Replacements in a nanobody against a DUF1638 domain-containing protein

The target is a DUF1638 domain-containing protein from unclassified Lentisphaerota.

Target sequence: MRLKLICCEVMFREVSFLVANSPHICDAVFLPKGLHDLGVEKMRPRLQEQIDGIPEGSCDAILLGYGLCNNGIAGLTARHTKLVVPRAHDCITLFLGSRRKYREMFDANPGTYYRTSGWIERGDGENIDDMTISRKLGLQMKYDELVEKYGEDNARYVMETMGDMTANYDRVVFIKMGLDCEKSFEKLAEIDAKEKGLNFQKVDGSMVILRRLINGEWGDDFLVVHPGESIQASHDDGVVKVAK

Starting nanobody, numbered sequentially: EVQLQASGGGLVQAGGSLRLSCAASGRTFSNYIMAWFRQAPGKEREFVTAISPSSDKTSYTDSVKGRFTISRDNAKNTVYLEMNSLKPEDTAVYYCATISLMNILYVFEASSADYWGQGTQVTVSS

All structures and binding effects described here come from computational prediction, not laboratory testing.

Judged against the starting design, our first baseline, S52Y with Y106L confers diminished predicted binding. In the binder's CDR2, Y52 rests against target Y157 and T161, which serine only grazed. In CDR3, L106 keeps target H235 but loses K142. The added bulk at 52 apparently does not offset losses elsewhere.

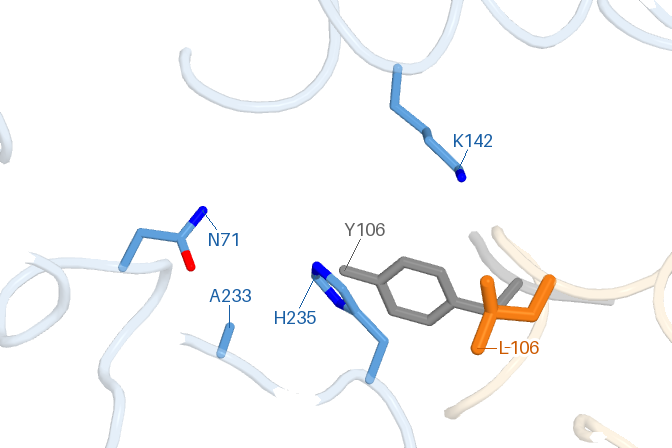
Y106L beside target K142 and H235, with the old side chain gray, the new one orange and target residues blue. The close-ups each come from a single predicted structure, whose polar contacts are dashed; the description keeps to bonds found in a majority of the models.

For S100R, L101R and D114G together in CDR3, predicted binding falls sharply. Binder R100 forms a salt bridge with target D107 but crowds the positive target R103. R101 loses leucine's contact with target F106 and its backbone hydrogen bond to D107, while G114 gives up a salt bridge to R103. This patch may tolerate extra positive charge poorly.

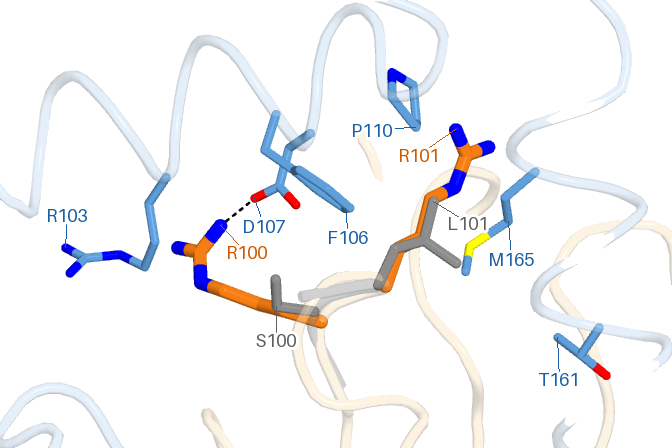
L101R and S100R near target R103, F106 and D107.

L101F with E109Q pushes predicted binding far downward. The variant has no reliable docked arrangement, so its contacts cannot explain why. Previously, L101 lay against target F106 and M165, and E109, also in CDR3, paired with target K149 and H235.

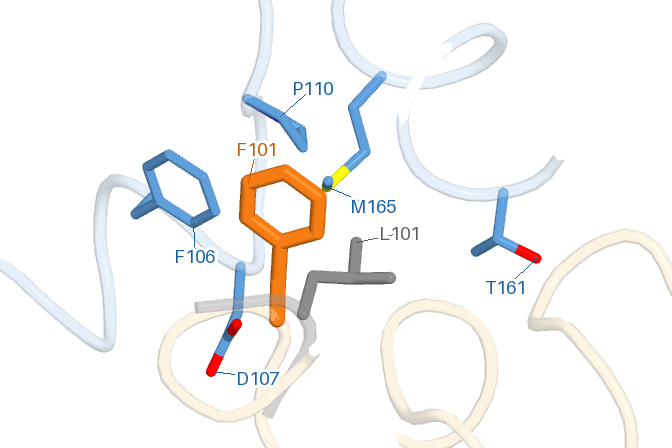
L101F, laid onto the earlier design's pose, near target F106, D107 and M165.

Against the baseline, I33R, K57R and L101F confer greatly diminished predicted binding. Again the model cannot place the binder convincingly. I33 in CDR1 had only brushed target Y157, and K57 in CDR2 had bridged to target D164. Sharing L101F with the previous variant makes that replacement a suspect, without isolating it.

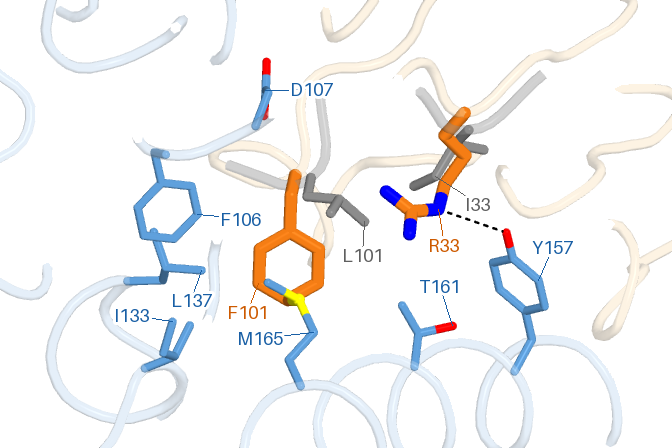
L101F and I33R with target F106, Y157 and M165.

With K57H and F108R, the predicted direction is upward. H57 stays against target Y157 and E160, exchanging the D164 salt bridge for hydrogen bonds to E160 and D164. In CDR3, R108 gives up phenylalanine's packing with target Y150, Y157 and V158, keeps N154, and forms a salt bridge with D153. Both plausibly suit this acidic helix, and both enter the baseline.

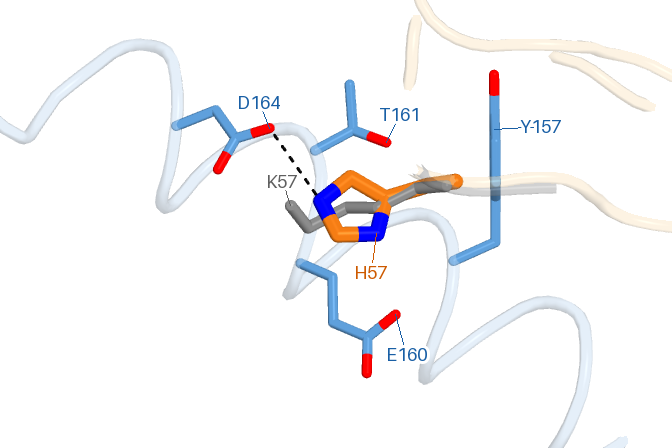
K57H beside target Y157, E160 and D164.

N103Y with I104H, both in CDR3, drives predicted binding steeply down. Y103 reaches target H89, H235 and D236, where asparagine hardly touched H235. H104 keeps target V158 and T161 and adds L137 and M165, but loses Y157. A polar ring may be a poor match for these largely hydrophobic neighbours.

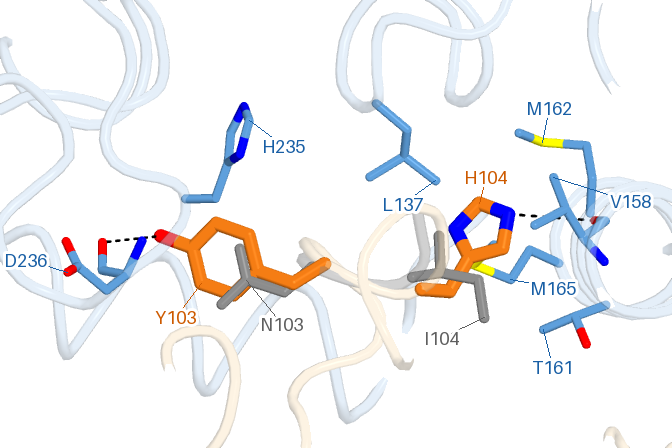
I104H and N103Y among target L137, V158, H235 and D236.

Compared with the baseline, I51P and L105T confer weaker predicted binding. P51 in CDR2 turns a marginal contact with target Y157 into a backbone hydrogen bond. T105 in CDR3 trades packing against target L139 for a hydrogen bond to Q140, and binder H57 loses its bond to D164. The new polar contacts seem not to repay these losses.

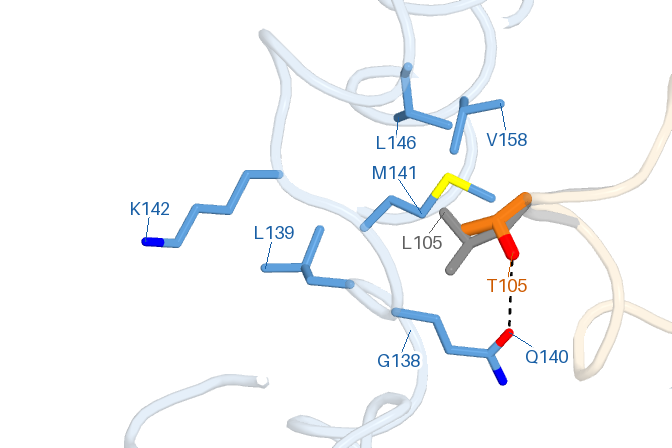
L105T near target L139 and Q140.

For N103S, I104L and S111K, all in CDR3, predicted binding rises. S103 makes no lasting contact. L104 retains target Y157, V158 and T161 and adds L137 and M162, suggesting a better hydrophobic fit. K111 reaches target H235 and D236, which serine only skimmed, and hydrogen-bonds to the S234 backbone, despite the positive K241 nearby. The replacements share the credit and join the baseline.

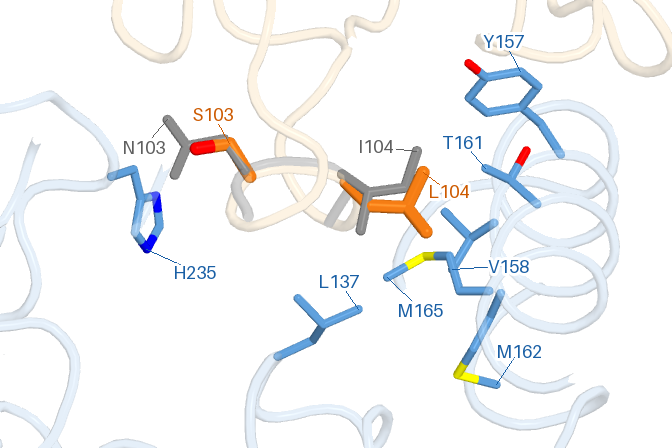
I104L and N103S with target L137, Y157, M162 and H235.

H57Y with L101Y pushes predicted binding well downward, a large loss. Y57 still touches target Y157 and E160 but lacks histidine's hydrogen bonds to E160 and D164. Y101 keeps leucine's contacts and adds target P110 and T161. Binder S52 and Y60 also lose backbone hydrogen bonds, so the larger rings may disturb how the binder sits.

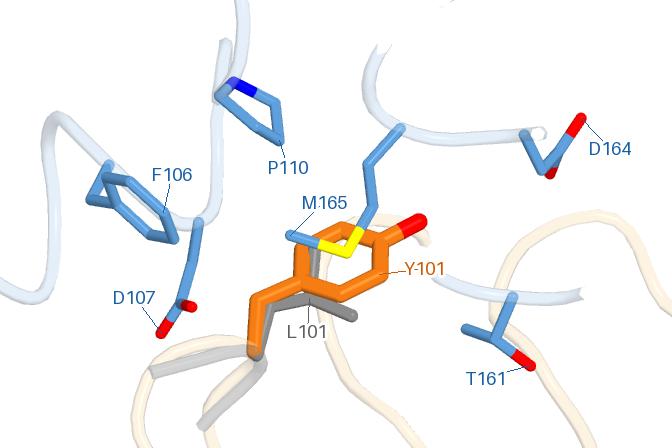
L101Y near target F106, D107, P110 and M165.

Judged against the baseline, D56N with M102F confers improved predicted binding. N56 in CDR2 removes a negative charge beside target D164, probably easing repulsion. Binder F102 in CDR3 meets the same target residues as methionine did, H89, Y102, R103 and F106, and its ring may fit this aromatic-rich site better. Both are carried into the baseline.

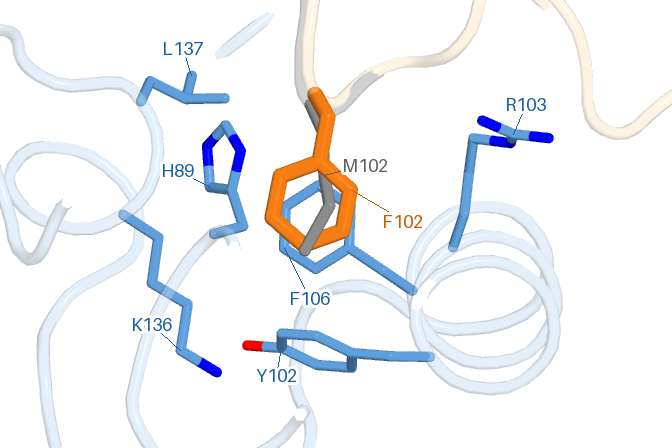
M102F among target H89, Y102, R103 and F106.

With R27Y and L104Y, the predicted direction is steeply downward, and no trustworthy pose emerges. R27 in CDR1 had formed a salt bridge with target E104, which tyrosine cannot make. Tyrosine may also be too large for leucine's site at 104, though there are no new contacts to confirm either idea.

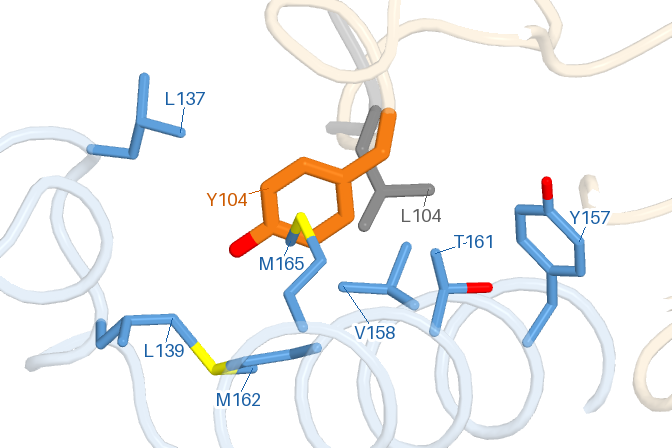
L104Y with target L137, Y157, V158 and M162.

S52D with D114E sends predicted binding far lower. E114 preserves the salt bridge to target R103, and D52 keeps the backbone hydrogen bond to target Y157. However, D52 brings negative charge near target D164, which loses its hydrogen bond from binder S54. Repulsion is a plausible cause.

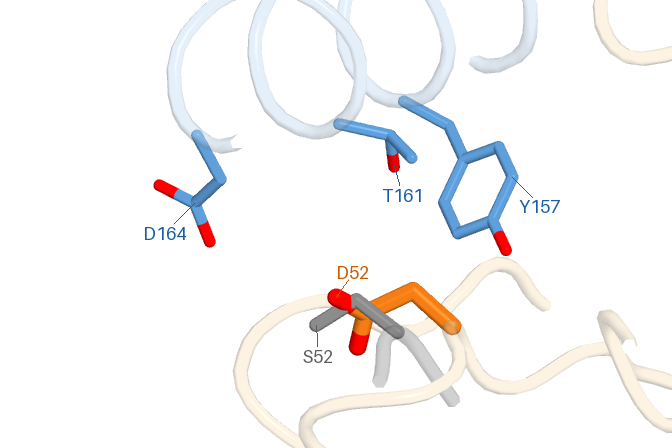
S52D beside target Y157, T161 and D164.

Relative to the baseline, R27Y with L105V confers much weaker predicted binding. Y27 loses the salt bridge to target E104 and finds no stable partner, while V105 touches target L137 instead of Y150. The whole binder shifts, and its N31 leaves target D107 and A108. The recurrence of R27Y suggests, without proving, that the arginine matters.

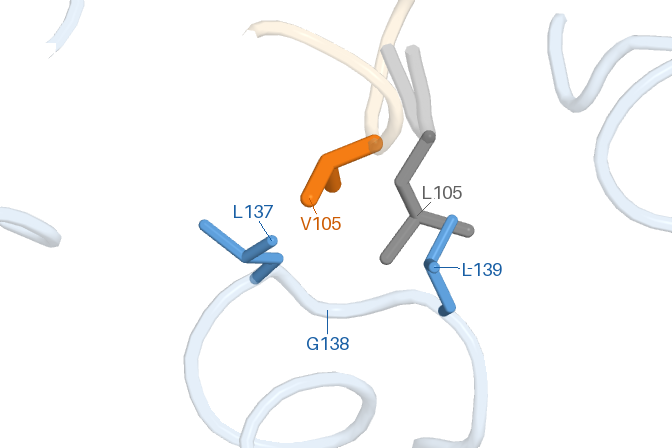
L105V near target L137, G138 and L139, with the old binder laid onto the new pose.

For T58F, F102I and D114K, predicted binding goes down. Position 58 in CDR2 remains peripheral to target Y157. Binder I102 keeps phenylalanine's partners but may fill the space less well. K114 gains a salt bridge to target D237, yet faces R103 with a like charge where aspartate had attracted it.

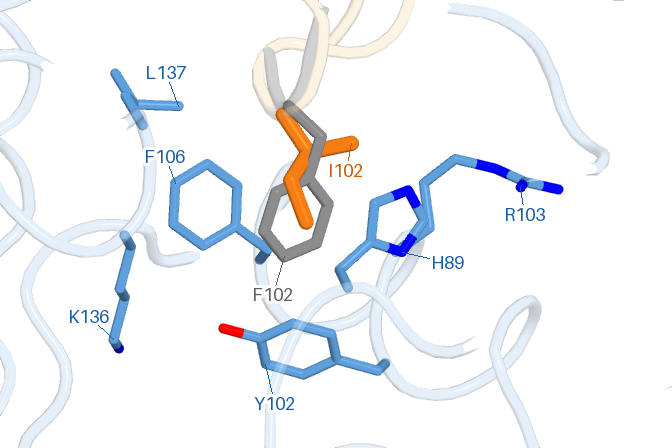
F102I among target H89, Y102, R103 and F106.

S54G with L105M pushes predicted binding downward. G54 in CDR2 loses serine's hydrogen bond to target D164. M105 leaves target Y150 for L137, L139, M141 and L146. That broader packing apparently does not make up for what is lost.

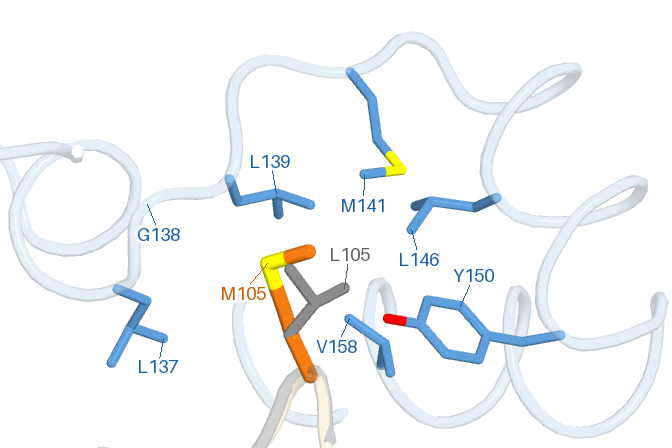
L105M with target L137, L139, M141, L146 and Y150.

The best design overall carries D56N, K57H, M102F, N103S, I104L, F108R and S111K. Its predicted binding is far better than the start's, and its interface is modelled with confidence.

Final sequence: EVQLQASGGGLVQAGGSLRLSCAASGRTFSNYIMAWFRQAPGKEREFVTAISPSSNHTSYTDSVKGRFTISRDNAKNTVYLEMNSLKPEDTAVYYCATISLFSLLYVREAKSADYWGQGTQVTVSS

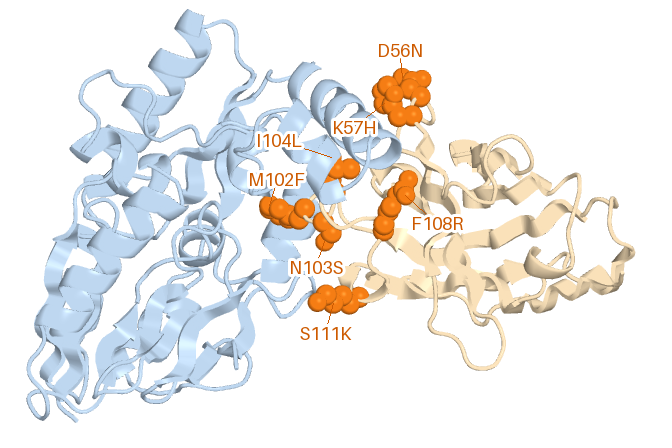
The whole final complex, with the target pale blue, the binder pale orange and side chains that differ from the start as orange spheres.

The predictions favor a hydrophobic CDR3 core, with the caveat that no replacement was tested alone. On the binder, that means leucine at 101 against target F106 and M165, phenylalanine at 102 against target H89, Y102 and F106, leucine at 104 between target L137, V158 and M162, and leucine at 105 by target Y150.

Around this core, they favor polar groups matched to the target. Binder S54, H57 and R108 engage the acidic target residues D164, E160 and D153, with a neutral residue at binder 56. Binder R27 pairs with target E104, D114 with target R103, and K111 reaches the target's S234 backbone.

The predictions argue against aromatic rings at binder 101 and 104, arginines at 100 and 101, negative charge near target D164, and giving up the salt bridges at binder 27 and 114. Additional contacts alone are no guarantee of better predicted binding.